Student: What surface of the target does this antibody Fv cover?

Tutor: It covers a patch of helices, strands and loops, with both charged and aromatic side chains, on a GNAT family acetyltransferase from Actinomycetes. All structures and outcomes here are computed, without experimental confirmation.

Student: The target sequence is: MIVNLRRAAPSDADAVTQVLLRSREESALAVVHTPVEVRRWVGEDLIPGRCTWIALVDERIVGVAAVEDDWLVQHYVVPEAQEHGVGRALLDVAKEHSAGALQIHLYQRNVRAQRFYAAAGFVVTAAGNGEANPDGEPDLVMSWRQE

The starting design is: VH: EVQLQQSGPELVQPGASVKISCKTSGYSFTDRVIHWVKQSHGKSLEWIGGIRALFGVTSYKQSFKDKATLTVDKSSSTAYMELNSLTSEDSAVYYCATGDFHYWGQGTLVTVSA VL: DILLTQSPAILSVSPGERVSFSCRASQSVKNNIHWFQQRINGSPRLLIEYVSELASGIPSRFSGSGSGTDFTLTINSVESEDIADYYCQQRYTTPKTFGSGTKLEIK

Computed backbone of the complex, before any changes:
């Protein structure tokens, strides 16, 4: 499977929105917002207001990653493209566009994602009971630092 | 559209403290880093620090570590910067910014005078 | 801290002229240089990020180039609304730093 990576453009907004909606269990934004609200946010904020990368397989957009400062604020891959290295390819681009450190917020129930980031050199640096996030779910922060 | 609304101008005496607010509107306040920037008397911009709203994780320029305290109130989507022990050198316009500096508040003028 | 030196301090040009702003970093910042415009009484406005990537809504007459330590912002044909101060910024290392600024005046 050949994964192509590029910066997201305004014309990608519909496809990026579908990636987020189809990754609903892992996307706090998509869980608490309507599809229309997500599409508006993608077109007005995520793409123009962040360092946002997309992954393409066979010219189809299957994944998205967005970085703000040292935070990986979005990192999602559609179910059918998972476990084919797409998530790692996006993470590597995020690391390259960081200042040698990245952080990500995860739900504690998302054990698969925690294993993925641990294998990529992230460690848990904070945890919470969910009072601070819109879903009320227990959460944590995992952090990576280039050595 | 993401917007940042800052609290109004402050006229304060030396030695006092001031707390500036930055209220954000948008879908993902907890997904944001809020940066604070100082601009003295029509001069260049100086980064003070930033705060990740989710867990209140902060980063400061060393010279501001003892001057500024960054906090957030997630329930009101508001970030705060408190400046302590004010001197005339602290007189400036203070901005908040987010989205990797794509969005800026209107600025808050702080004037320190005897 | 990474020092960003902007030159010249003031550029004075006629409408329609091409103008270039220089930003030099005290050490390599790779491609992590960004450009801002600030009109009088206004907040900073992001023009270009990562050397050459135009921010949303910025006119195509703005462009950026450079690498490593030497970076340039260019306005291909200056318009009257471009009267402003221009700043470069690096976000490669903490603390984030801004350049000293270049004031653009229109004759």
């Amino acid at each position: 499977m050949i994964v192509n990576l590029r910066r997201a453009a305004p014309s990608d907004a519909d496809a990026v929105t579908q990636v987020l909606l189809r990754s609903r269990e892992e996307s706090a934004l998509a869980v608490v917002h309507t599809p229309v609200e997500v599409r508006r946010w993608v077109g007005e904020d995520l793409i123009p207001g962040r360092c946002t990368w997309i992954a393409l397989v066979d010219e189809r957009i299957v994944g998205v990653a967005a970085v703000e400062d040292d935070w990986l604020v979005q990192h999602y891959v559609v179910p059918e493209a998972q476990e084919h290295g797409v998530g790692r390819a996006l993470l590597d681009v995020a690391k390259e566009h960081s200042a040698g450190a990245l952080q990500i917020h995860l739900y504690q129930r998302n054990v698969r994602a925690q294993r993925f980031y641990a294998a990529a050199g992230f460690v848990v640096t904070a945890a919470g009971n969910g009072e601070a996030n819109p879903d009320g779910e227990p959460d944590l922060v995992m952090s990576w630092r280039q050595e | 559209e993401v917007q940042l609304q800052q609290s109004g101008p402050e006229l304060v005496q030396p030695g006092a403290s001031v707390k500036i607010s930055c209220k954000t509107s948008g879908y993902s306040f907890t997904d944001r880093v809020i940066h604070w920037v100082k601009q003295s008397h029509g001069k260049s911009l100086e980064w003070i620090g930033g705060i990740r709203a989710l867990f209140g994780v902060t980063s400061y320029k060393q010279s501001f570590k003892d001057k500024a305290t960054l906090t957030v109130d997630k329930s009101s989507s508001t970030a705060y910067m408190e400046l302590n022990s004010l001197t005339s050198e602290d007189s400036a316009v203070y901005y908040c910014a987010t989205g990797d500096f794509h969005y800026w508040g209107q600025g808050t003028l702080v004037t320190v005078s005897a | 801290d990474i020092l960003l030196t902007q030159s010249p301090a003031i550029l004075s040009v006629s409408p329609g002229e091409r103008v270039s702003f220089s930003c030099r970093a005290s050490q390599s910042v790779k491609n992590n240089i960004h450009w801002f415009q600030q009109r009088i009484n206004g907040s900073p406005r992001l023009l270009i990020e990562y050397v050459s990537e135009l921010a949303s809504g910025i006119p195509s007459r703005f462009s950026g180039s450079g690498s490593g330590t030497d970076f340039t912002l260019t306005i291909n044909s200056v318009e009257s609304e471009d009267i402003a101060d221009y700043y470069c910024q690096q976000r490669y290392t903490t603390p984030k730093t801004f350049g000293s600024g270049t004031k653009l005046e229109i004759k």

How do we tell their residues apart?

Tutor: Binder residues carry HC for heavy chain or LC for light chain, and all others are the target's. Numbering is sequential along each chain. Each variant is compared with its parent, the best design so far.

Student: Were the binder to carry HC Arg32 to Tyr, how would it fare?

Tutor: Likely far worse than the parent. This CDR-H1 arginine forms salt bridges with Asp45 and Glu68, despite lying near Arg50. Tyrosine yields no reliable model of the complex, so blaming the lost charge is an inference.

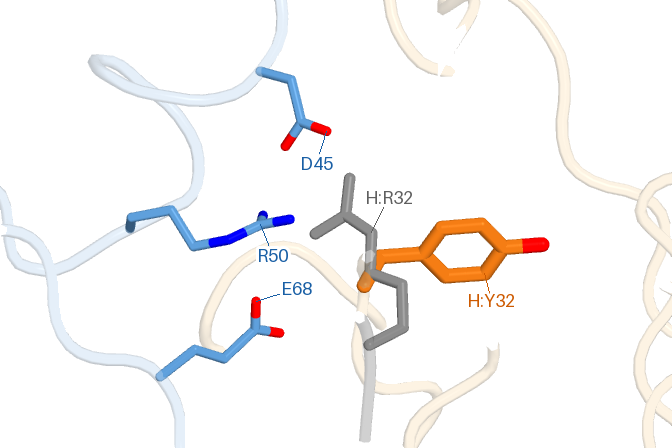
HC Arg32 to Tyr near Asp45, Arg50 and Glu68, with the old side chain gray, the new one orange and target residues blue. Here and below, any dashes link polar atoms that lie close in one sampled model; a bond that most other predictions lack is treated as absent in the text.

Student: Does HC Arg32 to Trp help or hurt?

Tutor: It is predicted to hurt. Again the binder's placement is uncertain, and an aromatic ring presumably cannot replace the salt bridges.

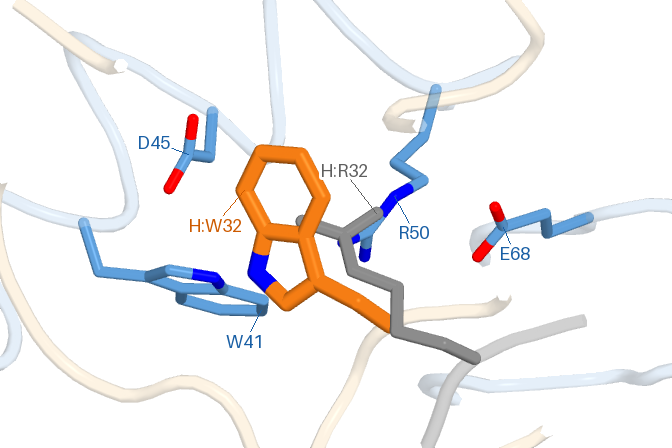
HC Arg32 to Trp, with target Trp41, Asp45, Arg50 and Glu68.

Student: If we introduce HC Asp100 to His and LC Glu49 to Gln, should we expect improvement?

Tutor: No, expect no meaningful change. Histidine trades a hydrogen bond to the Asp69 backbone for one to the Gly49 backbone. Glutamine gives up a salt bridge with Arg7 and bonds to the Pro48 backbone. Gains and losses may cancel, and the parent stays.

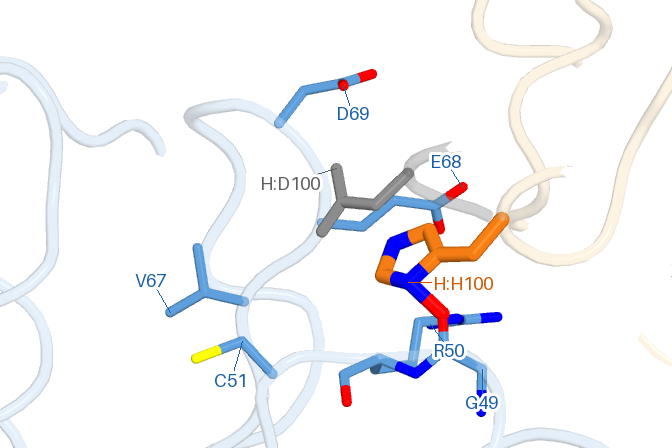
HC Asp100 to His, with target Gly49, Arg50, Glu68 and Asp69.

Student: How would the binder fare with HC Asp100 to Asn?

Tutor: Likely far better, and this becomes the parent. The CDR-H3 aspartate sits against Glu68, another negative charge. Asparagine keeps a similar shape, retains the Asp69 backbone bond and adds one to the Val67 backbone, while probably relieving repulsion. HC Tyr27 also gains contacts with Glu44 and Asp45.

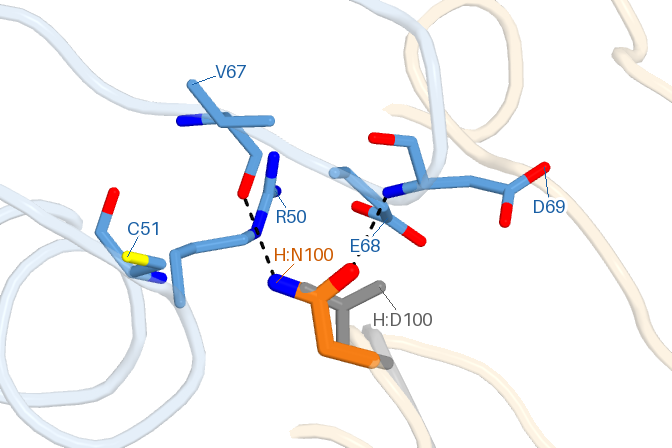
HC Asp100 to Asn, with target Val67, Glu68 and Asp69.

Student: Does HC Asp31 to Glu help or hurt?

Tutor: Neither, by prediction. The longer CDR-H1 acid keeps the salt bridge with Arg50 and adds a hydrogen bond to Gln74, while HC His35 loses touch with Asp69. Aspartate stays.

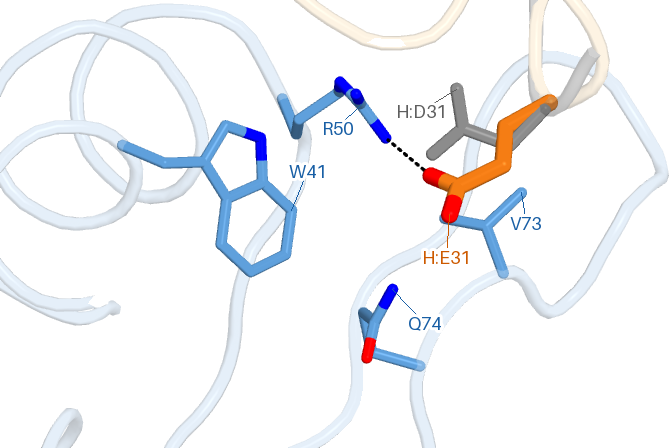
HC Asp31 to Glu, with target Arg50 and Gln74.

Student: Should we expect improvement from HC Asp31 to Gly with LC Tyr50 to Phe?

Tutor: No, expect a steep decline. Glycine forfeits the Arg50 salt bridge. Phenylalanine, in CDR-L2, still rests against Cys51 and His97 but lacks the hydroxyl for bonding to the His97 backbone. HC Tyr27 and HC Tyr103 also lose hydrogen bonds. Either substitution could be responsible.

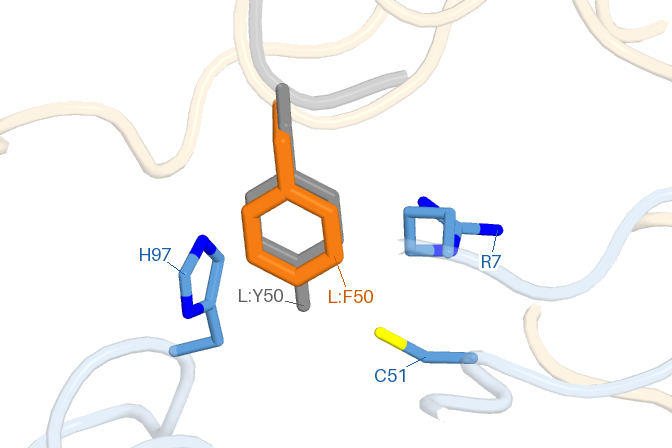
LC Tyr50 to Phe, with target Arg7, Cys51 and His97.

Student: Were the binder to carry HC Arg52 to Phe and LC Asn32 to His, how would it fare?

Tutor: Likely better, and both carry forward. In CDR-H2, phenylalanine takes over arginine's contact with Trp71, plausibly suiting that aromatic surface. In CDR-L1, histidine settles against His97, which asparagine only grazes. Their contributions cannot be separated.

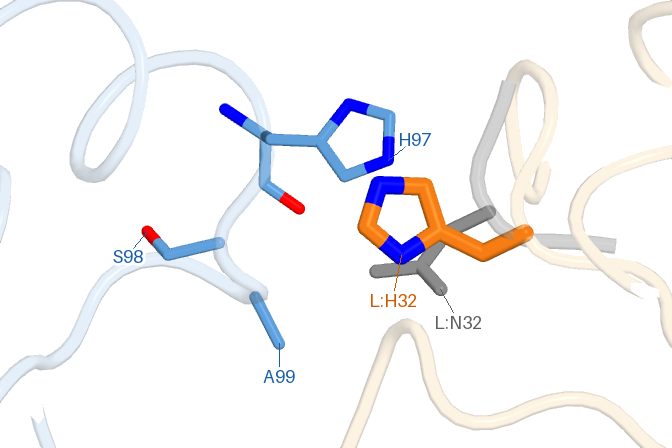
LC Asn32 to His, with target His97, Ser98 and Ala99.

Student: On this parent, does HC Asp31 to Glu help or hurt?

Tutor: Neither is expected. Glutamate keeps the Val73 contact and exchanges the Arg50 interactions for a hydrogen bond to Gln74, apparently an even trade. The parent stays.

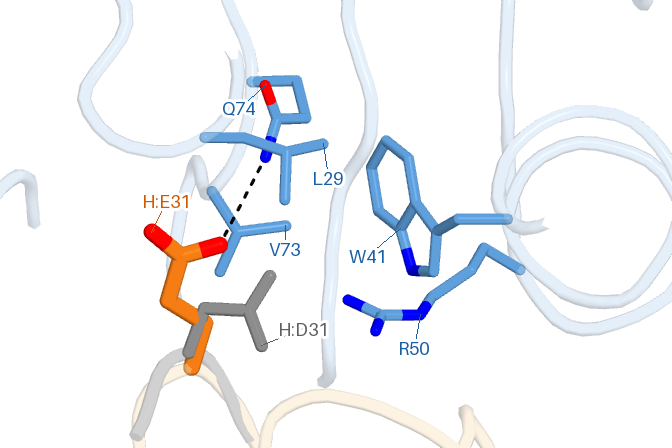
HC Asp31 to Glu, with target Arg50, Val73 and Gln74.

Student: If we pair HC Asp31 to Glu with HC Leu54 to Arg, should the binder improve?

Tutor: No, expect a decline. Glutamate holds the Arg50 salt bridge here, but arginine keeps only His105 of leucine's contacts with His105 and Asn133. HC Tyr103 also loses its bond to Asp45. Since glutamate alone is neutral, suspicion falls on the arginine or the combination.

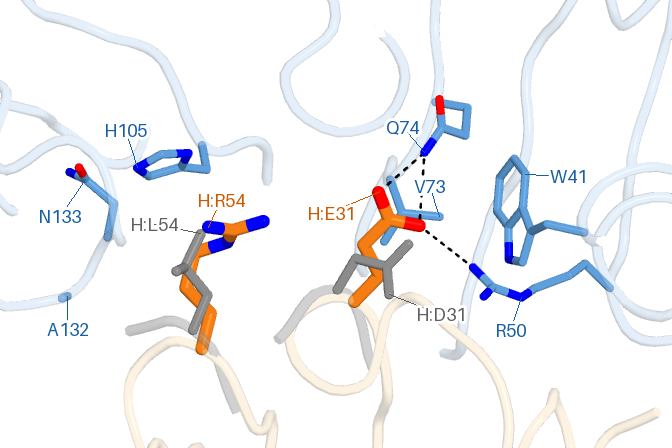
HC Asp31 to Glu and HC Leu54 to Arg, with target Arg50, Gln74, His105 and Asn133.

Student: How would HC Asp31 to Gln with LC Tyr50 to Ser fare?

Tutor: Likely worse than the parent. Glutamine reaches Gln74 but cannot form the Arg50 salt bridge, and the small serine loses tyrosine's hold on His97. Both losses may matter.

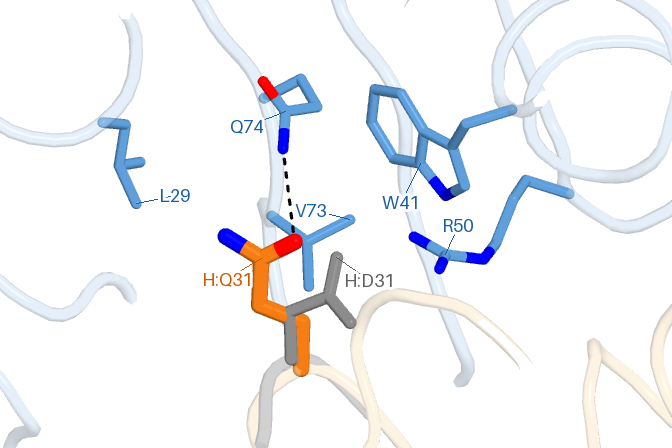
HC Asp31 to Gln, with target Arg50, Val73 and Gln74.

Student: Does HC Asp31 to Tyr with HC Asn100 to His help or hurt?

Tutor: It hurts badly in the prediction. Tyrosine keeps a backbone hydrogen bond to Arg50 but loses the salt bridge and the Val73 contact. Histidine bonds to the backbone of Glu68 as well as Val67 and Asp69, so added contacts do not guarantee improvement. Neither substitution can be blamed alone.

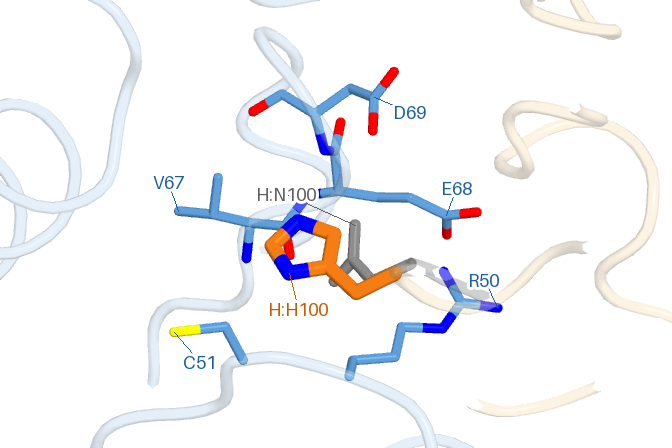
HC Asn100 to His, with target Val67, Glu68 and Asp69.

Student: If we introduce HC Thr30 to Leu and HC Val57 to Met, should we expect improvement?

Tutor: Yes, improvement is expected, and both join the parent. Leucine reaches Pro134 from CDR-H1, where threonine has no stable contact, and methionine lies against Trp71 as valine does. HC Asp31 gains Leu29 but loses its backbone bond to Arg50. The pair may bury more nonpolar surface.

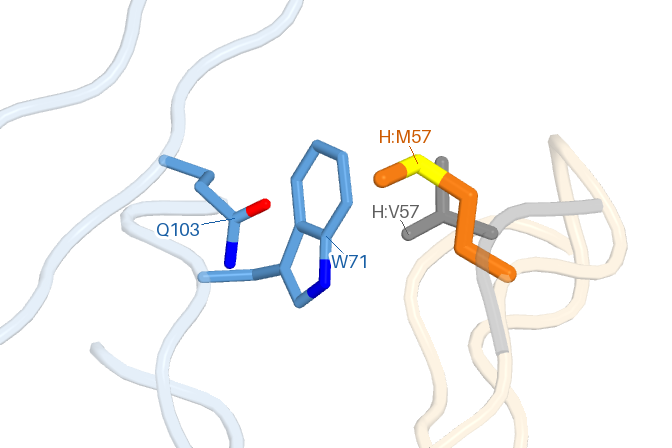
HC Val57 to Met, with target Trp71 and Gln103.

Student: Were the binder to carry HC Phe52 to Tyr, how would it fare?

Tutor: Likely on par with the parent. Either ring meets Trp71, and the hydroxyl finds no evident partner. Phenylalanine stays.

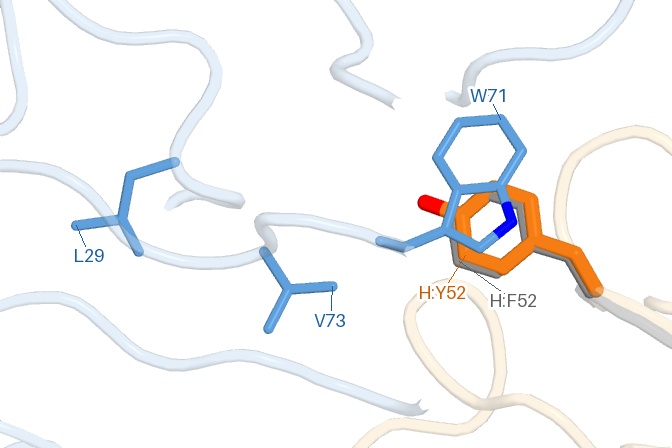
HC Phe52 to Tyr, with target Leu29, Trp71 and Val73.

Student: Does HC Asp31 to Glu with LC His32 to Asn help or hurt?

Tutor: It is expected to hurt. Glutamate loses Arg50 and Leu29, while asparagine gives up histidine's bond to the Glu96 backbone and its close fit with His97. Glutamate is tolerated in earlier parents, which suggests, without proving, that the histidine matters.

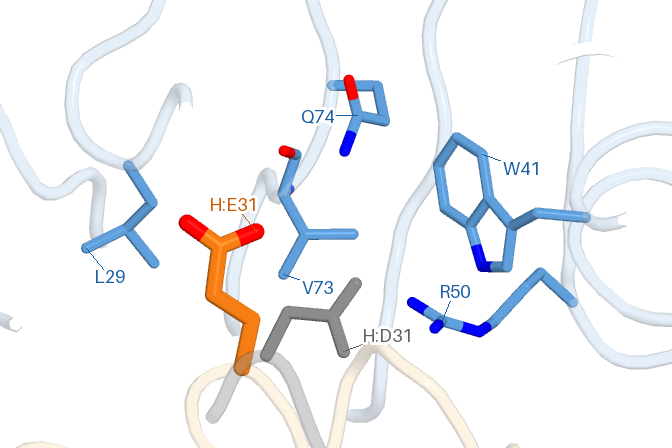
HC Asp31 to Glu, with target Leu29, Arg50 and Val73.

Student: Should we expect improvement from HC Gly99 to Ser with LC Tyr50 to Trp?

Tutor: No, expect a decline. Serine keeps the backbone bond to Glu68 and adds a hydrogen bond to Asp45. Tryptophan touches Cys51 and His97 but drops the His97 backbone bond. Elsewhere HC Phe55 leaves Trp71 and HC His102 leaves Arg50, so the extra bulk may shift the fit.

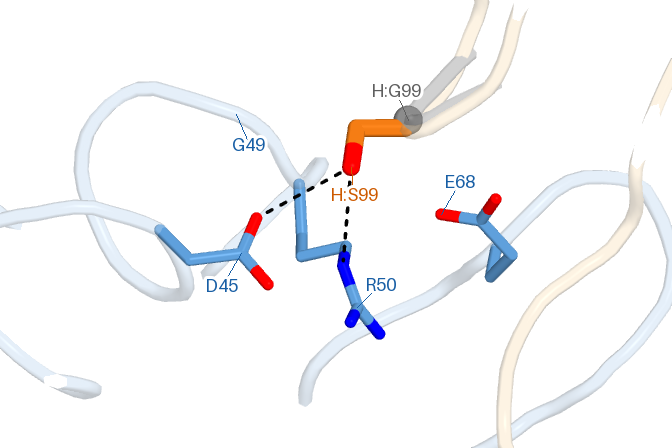
HC Gly99 to Ser, with target Asp45, Gly49 and Glu68.

Student: How would the binder fare with HC Arg32 to His and HC His102 to Thr?

Tutor: Likely worse than the parent. The new histidine replaces the Asp45 salt bridge with hydrogen bonds to Asp45, Arg50 and Glu68. Threonine, in CDR-H3, keeps Gly49 but loses Arg50. HC Tyr27 and HC Tyr103 also lose contacts with Asp45, so a looser grip on that acid may contribute.

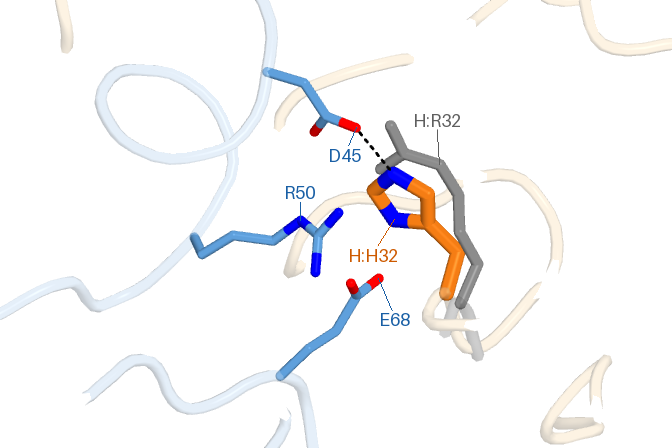
HC Arg32 to His, with target Asp45, Arg50 and Glu68.

Student: Which design comes out best overall?

Tutor: The one combining HC Thr30 to Leu, HC Arg52 to Phe, HC Val57 to Met, HC Asp100 to Asn and LC Asn32 to His. It is predicted to be far better than the start, with a confidently modelled interface.

Its sequence is: VH: EVQLQQSGPELVQPGASVKISCKTSGYSFLDRVIHWVKQSHGKSLEWIGGIFALFGMTSYKQSFKDKATLTVDKSSSTAYMELNSLTSEDSAVYYCATGNFHYWGQGTLVTVSA VL: DILLTQSPAILSVSPGERVSFSCRASQSVKNHIHWFQQRINGSPRLLIEYVSELASGIPSRFSGSGSGTDFTLTINSVESEDIADYYCQQRYTTPKTFGSGTKLEIK

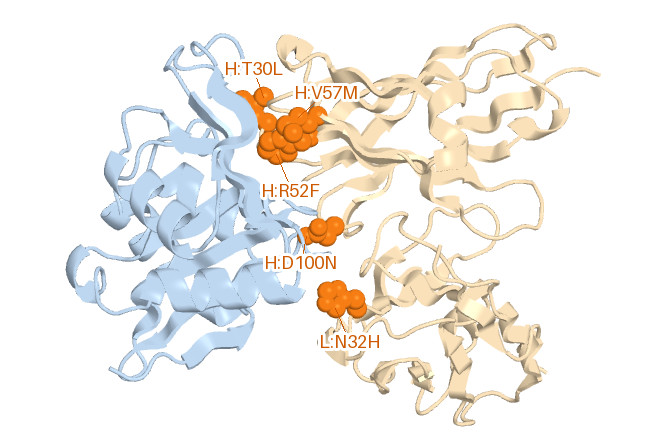
The whole final complex, with the target pale blue, the binder pale orange and side chains that differ from the start as orange spheres.

Student: What does this target want from a binder?

Tutor: The predictions favor careful charge placement: arginine at HC 32 facing Asp45, an acid at HC 31 near Arg50, and neutral asparagine at HC 100 bonding to the backbone on either side of Glu68. That asparagine is the only gain traced to a single substitution.

Around these, they favor phenylalanine or tyrosine at HC 52 and methionine at HC 57 against Trp71, leucines at HC 30 and HC 54 by Pro134 and His105, and LC His32 and LC Tyr50 around His97, though this evidence comes mostly from paired substitutions.

They disfavor aromatics at HC 32 and an acid at HC 100. Variants that remove the HC 31 acid, replace LC Tyr50 or put arginine at HC 54 also decline, always alongside another substitution, so the predictions favor keeping that chemistry intact.